# Binder mutations at the CbpM interface

The target is the chaperone modulatory protein CbpM from Gammaproteobacteria.

Target sequence: MNDKYATYLSFSELCQQTGVAENTVVEIIEQGIVNPVGASPGEWLFSPEMLILTKKAVRLHRDLDVNWPGIALAIELLNEVEQLREQNRYLQRRLNRFVDL

Starting minibinder: MSERERKLIGLLEAQIRFRTALADAKLQFIKNLKAGRKDGDKASEAAKRQKKSSKAGLERIFRRTVDAILA

Predicted starting complex, target first:
């Protein structure tokens, strides 16, 4: 059980590694973009995947010049696009093998 | 090529076209958010409603295409 969180970061460690202000990270959490383990800032633990997602959210916020609710929507849409592209790659492979038979 | 094989190929192609159109629509919504450069709360809620409406429309077109292939 303790090894489950061995790679997790505290709130301060996340801010240090991303260079992101604490209030900005709080906004990202409030929008549901990242959902750390723990009930309060002092208890928050962030997985490596959450660190990656935080960095992605900050990059998009900079590049799109859109507020955090808009960034939350953009991230959800981008995830859906990737899922659709993966499904298409699978379907295309099935089609190619069928035609080649 | 058998009629069964032609129908299967058509169905696979229709599925690919549907997912491509849906992905393109989602990418267009993201571009519209950036181009607006306005209050993202209001823009994101309008985009969510438009995205839901657009998805339903694409699903209806896809279903009609499948029905035509299988007829």

All structures and effects on binding described here come from computation, and none has been measured.

## The first helix along the target's Leu77 to Phe98

The first candidate, Glu5→Ser/Leu27→Gln, is predicted to bind worse than the start. Binder Glu5 originally rests against target Phe98, and Leu27 against target Val81, but the mutant cannot be placed reliably. Shortening one side chain or making the other polar could each cost nonpolar contact. The start remains the working design.

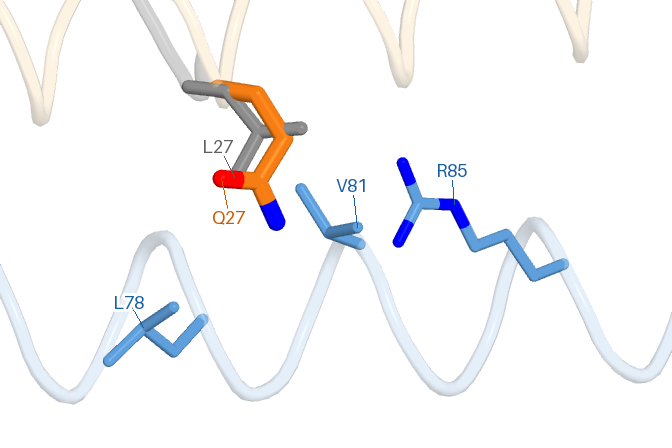
Leu27→Gln near target Leu78, Val81 and Arg85, with the old side chain gray, the new one orange and target residues blue. Here and below, any dashes link polar atoms that lie close in one sampled model; the description keeps to bonds found in a majority of the models.

With Thr20→Ile, computed binding goes down sharply. Binder Thr20 forms a hydrogen bond to target Asn88, whereas the mutant has no dependable pose. A branched hydrocarbon may be a poor neighbor for that polar amide.

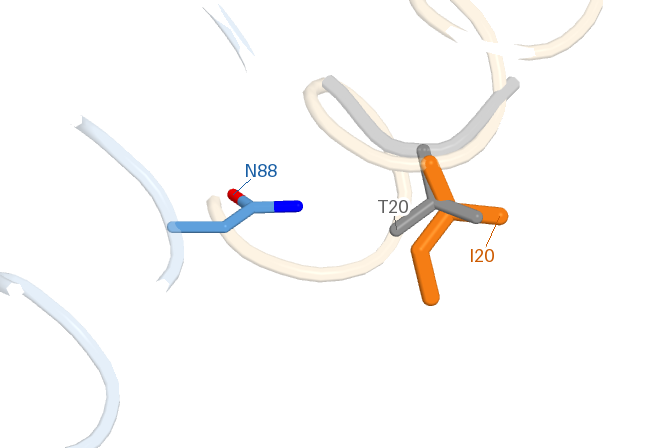
Thr20→Ile, laid onto the earlier design's pose, beside target Asn88.

Lys26→His makes predicted binding much stronger. The lysine lies along target Leu77, Glu80, Val81 and Leu84, with a salt bridge to Glu80. Histidine gives up Leu84 and hydrogen-bonds to Glu80 instead, while binder Ile16 gains contact with target Asn88. A compact ring with polar nitrogens plausibly suits this partly greasy, partly acidic patch. His26 joins the working design.

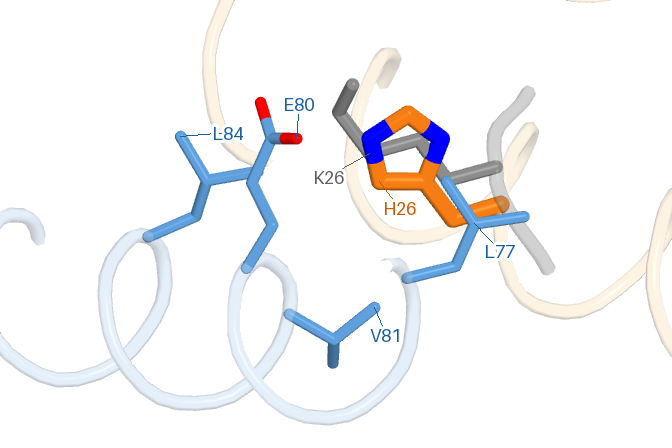
Lys26→His among target Leu77, Glu80, Val81 and Leu84.

Thr20→Arg is predicted to be neutral and is not kept. Arginine only grazes target Asn88, so the threonine's hydrogen bond appears dispensable. Isoleucine's problem may therefore be its nonpolar bulk, although it was tried in a different background.

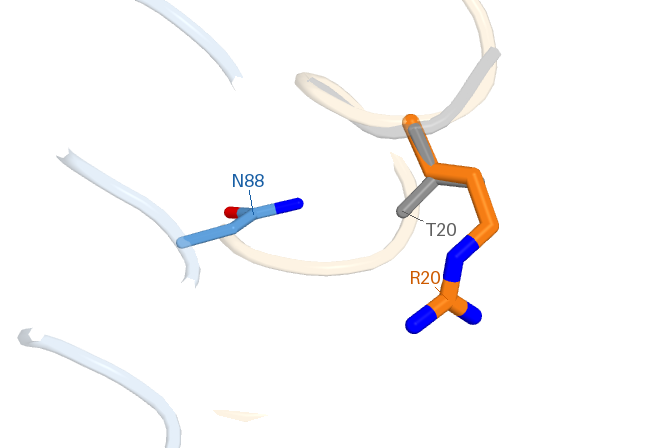
Thr20→Arg beside target Asn88.

His26→Phe/Leu27→Asp is far inferior by the score, and no trustworthy complex emerges. Phenylalanine cannot reproduce histidine's hydrogen bond to target Glu80, and aspartate puts a charge where leucine met target Val81. Either could be responsible, and both are dropped.

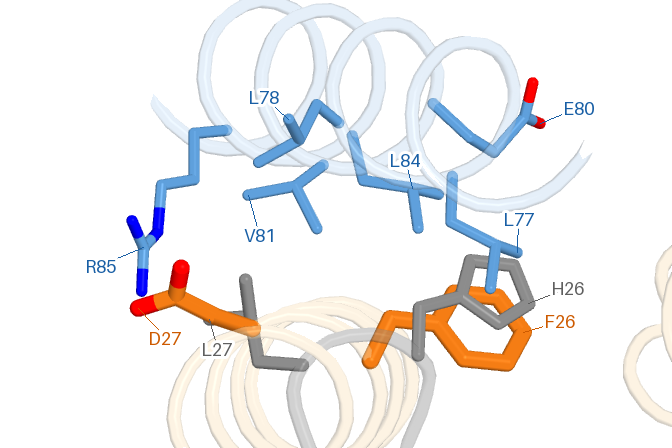
His26→Phe/Leu27→Asp with target Leu77, Leu78, Glu80, Val81, Leu84 and Arg85.

## Around the target's Asn88, Arg94 and Val81

Computed binding goes up with Leu8→Glu/Arg19→Asn. Binder Glu8 keeps the leucine's contact with target Phe98 and adds a salt bridge to target Arg94. Binder Asn19 retains the hydrogen bond to target Gln87 and adds one to Asn88. It no longer reaches target Leu91, which binder Gln15 now touches, and binder Ile16 loses target Gln92. Both new polar pairings look favorable, but this candidate cannot separate them. Both mutations are carried forward.

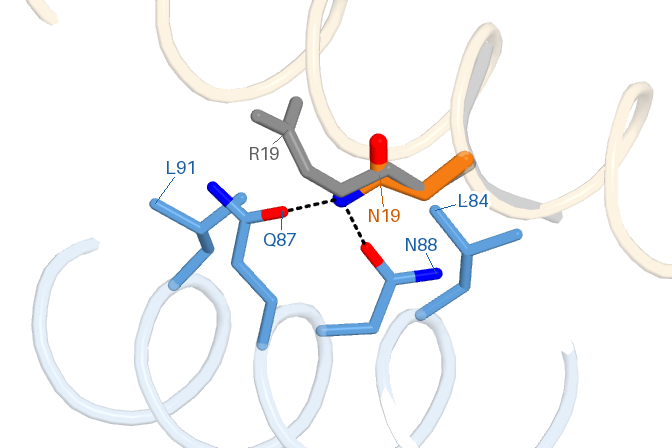
Arg19→Asn among target Leu84, Gln87, Asn88 and Leu91.

Ile16→Asn leaves predicted binding about the same. The backbone hydrogen bond to target Asn88 persists, and the new amide also bonds to that residue, but contact with target Leu91 disappears. Gain and loss may cancel, and Ile16 stays.

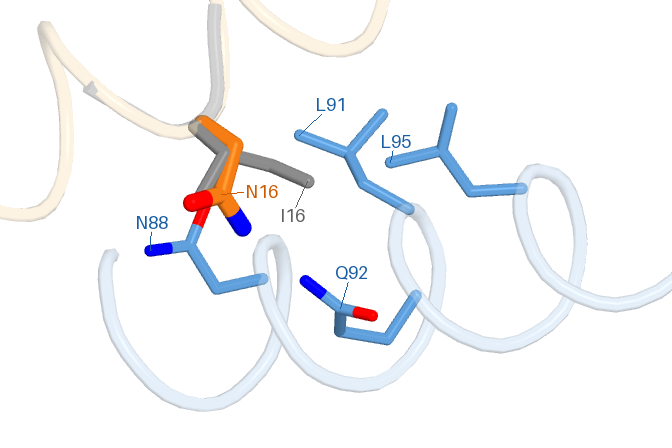
Ile16→Asn near target Asn88, Leu91, Gln92 and Leu95.

Ile9→Met is level by the score and is not adopted. Both side chains lie against target Leu95 and Phe98, suggesting that this hydrophobic patch accepts more than one shape.

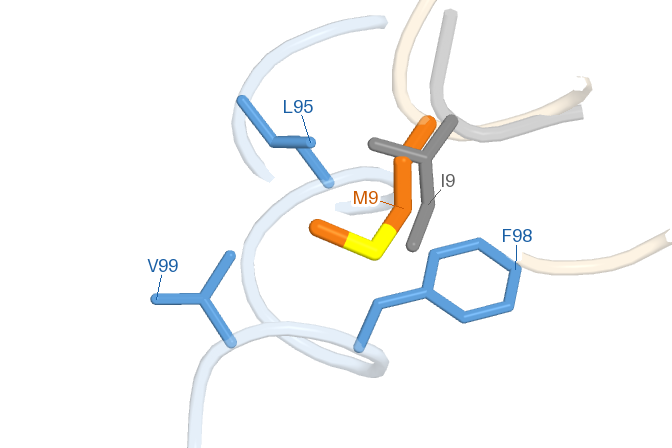
Ile9→Met near target Leu95, Phe98 and Val99.

For Leu27→Phe, computed binding hardly moves. The ring fails to keep leucine's contact with target Val81, and binder Ile30 loses target Leu64. Those contacts seem to contribute little, so any harm from glutamine or aspartate at position 27 might instead reflect their polarity. Leu27 is retained.

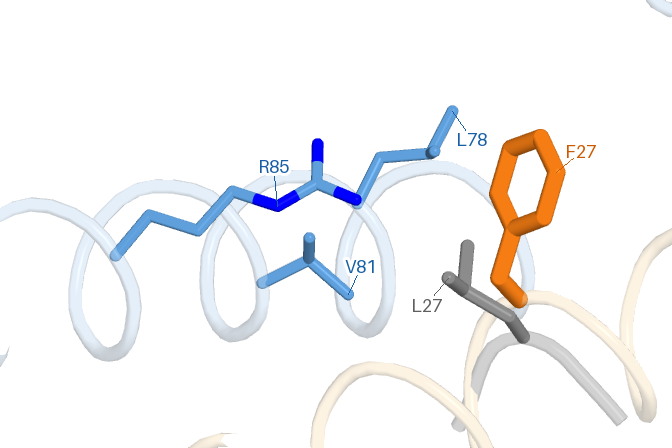
Leu27→Phe near target Leu78, Val81 and Arg85.

Glu13→Met is predicted to be neutral, so Glu13 remains. Either residue touches target Leu95, and a more hydrophobic side chain brings no evident advantage.

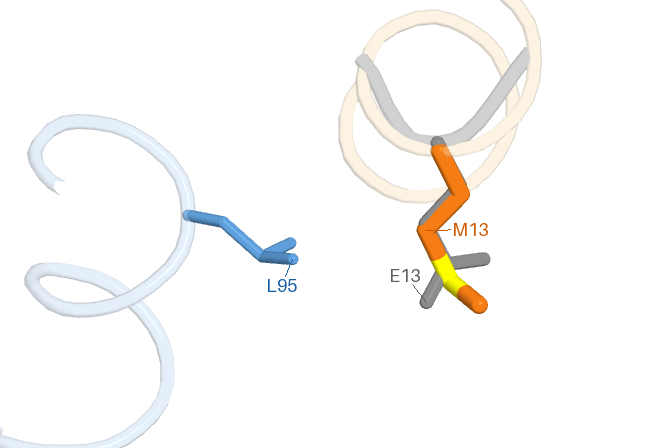
Glu13→Met beside target Leu95.

Glu3→Arg/Asn19→Arg is predicted to bind about as well as the working design and is set aside. Binder position 3 has no lasting target contact in either form. Arg19 recovers target Leu91 and keeps the Gln87 hydrogen bond, but loses the one to Asn88. Assuming position 3 is silent, this points to Glu8 as the likelier source of the earlier paired gain.

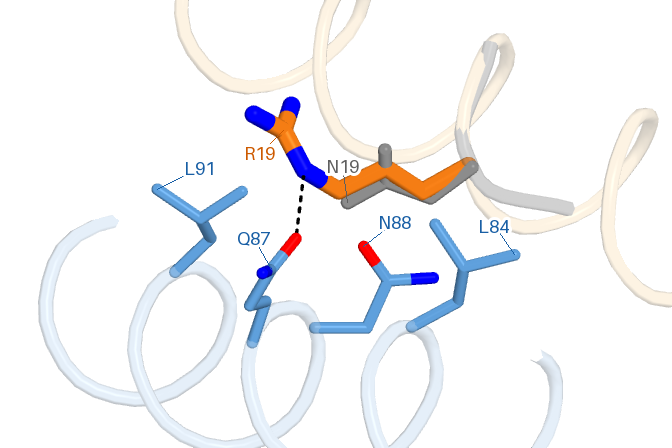
Asn19→Arg among target Leu84, Gln87, Asn88 and Leu91.

With Glu8→Leu/Asn19→Ile, predicted binding is much weaker, and the binder's placement becomes uncertain. These side chains can form neither the salt bridge to target Arg94 nor the hydrogen bonds to target Gln87 and Asn88. An earlier working design docked with Leu8 and differed only in having Arg19, so isoleucine facing those amides is the main suspect. Neither mutation is kept.

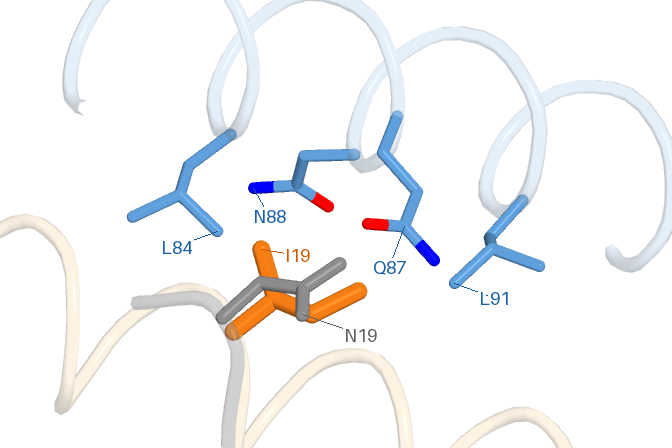
Asn19→Ile among target Leu84, Gln87, Asn88 and Leu91.

Glu5→Met/Leu12→Glu produces no clear change in computed binding and is not carried forward. Binder position 5 still meets target Phe98. Binder Leu12 lies against target Arg94, Leu95 and Phe98, whereas Glu12 touches Leu91 and Leu95 and forms a salt bridge with Arg94. Charge pairing may offset the lost aromatic contact.

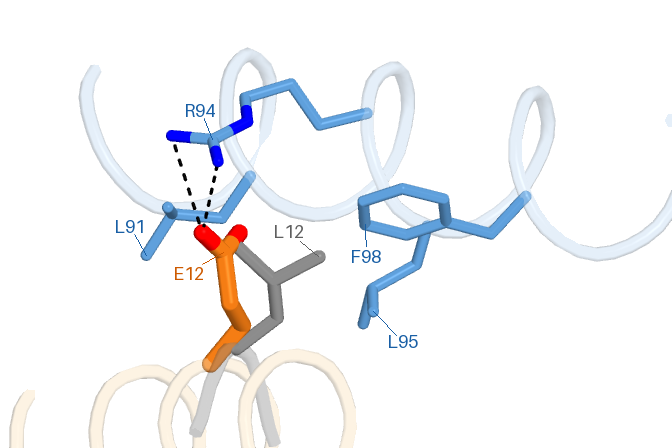
Leu12→Glu among target Leu91, Arg94, Leu95 and Phe98.

## The two ends of the site: target Pro69 to Leu73, and Phe98

Ser44→Val, in the binder's second helix, is predicted to be beneficial. Serine only brushes target Pro69, Gly70 and Leu73, while valine settles against Pro69 and Gly70. Binder Leu33 also gains target Leu73, though binder Ile30 loses target Leu64. Valine's methyl groups probably fill space over the proline ring and the exposed glycine backbone. Val44 enters the working design.

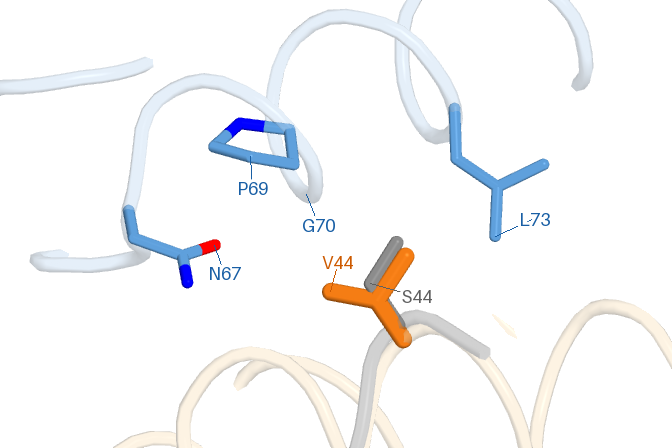
Ser44→Val near target Asn67, Pro69, Gly70 and Leu73.

Ile9→Val is equivalent by the score, and Ile9 stays. The smaller side chain still reaches target Leu95 and Phe98, and binder Met1 now touches Phe98 too. As with methionine at position 9, the exact nonpolar shape seems unimportant.

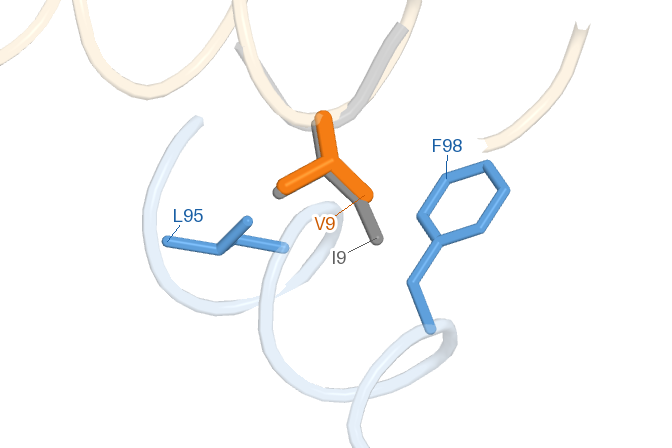
Ile9→Val beside target Leu95 and Phe98.

Lys48→Gly is predicted to be strongly deleterious. Binder Lys48 leans on target Leu73, which glycine cannot reach. Binder Phe29 replaces Leu33 against that leucine, and binder Lys51 loses its salt bridge to target Glu80. Removing the lysine's long hydrocarbon stem probably costs packing, and glycine may also loosen the second helix. Lys48 is retained.

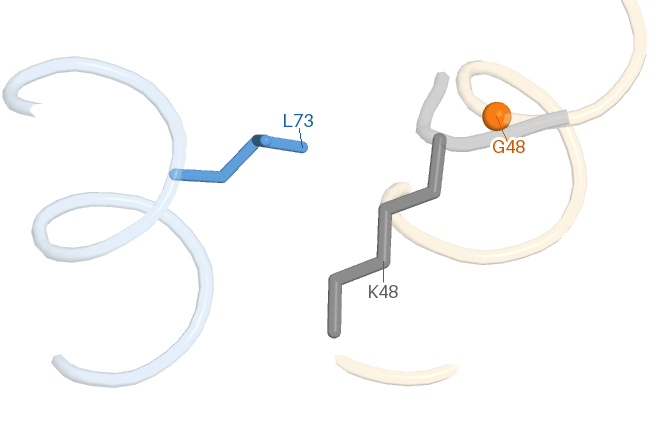
Lys48→Gly beside target Leu73.

## The interface as a whole

The best design overall carries Leu8→Glu/Arg19→Asn/Lys26→His/Ser44→Val. It is predicted to bind far better than the start, and its interface is modelled with confidence.

Final sequence: MSERERKEIGLLEAQIRFNTALADAHLQFIKNLKAGRKDGDKAVEAAKRQKKSSKAGLERIFRRTVDAILA

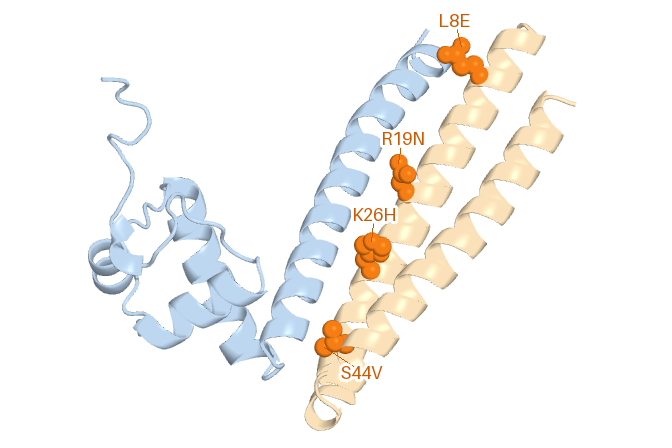
The final complex, with the target pale blue, the binder pale orange and side chains that differ from the start as orange spheres.

The predictions favor a long binder helix that matches the target's alternating nonpolar and polar patches. The clearest preference is for histidine at binder position 26, covering target Leu77 and Val81 while hydrogen-bonding to Glu80. Opposite target Gln87 and Asn88, they favor polar side chains: asparagine or arginine at binder position 19, and threonine or arginine at 20. Glutamate at binder position 8 probably helps by pairing with target Arg94.

On the second helix, the predictions favor a small hydrophobe such as valine at 44, against target Pro69 and Gly70, and a side chain at 48 long enough to reach target Leu73. Binder position 9 accepts several aliphatic side chains, and positions 12, 13 and 16 tolerate the replacements tried.

The choices to avoid are isoleucine at binder position 19 or 20 and glycine at 48. Paired mutations also warn, less conclusively, against phenylalanine at 26, serine at 5, and a polar or acidic residue at 27.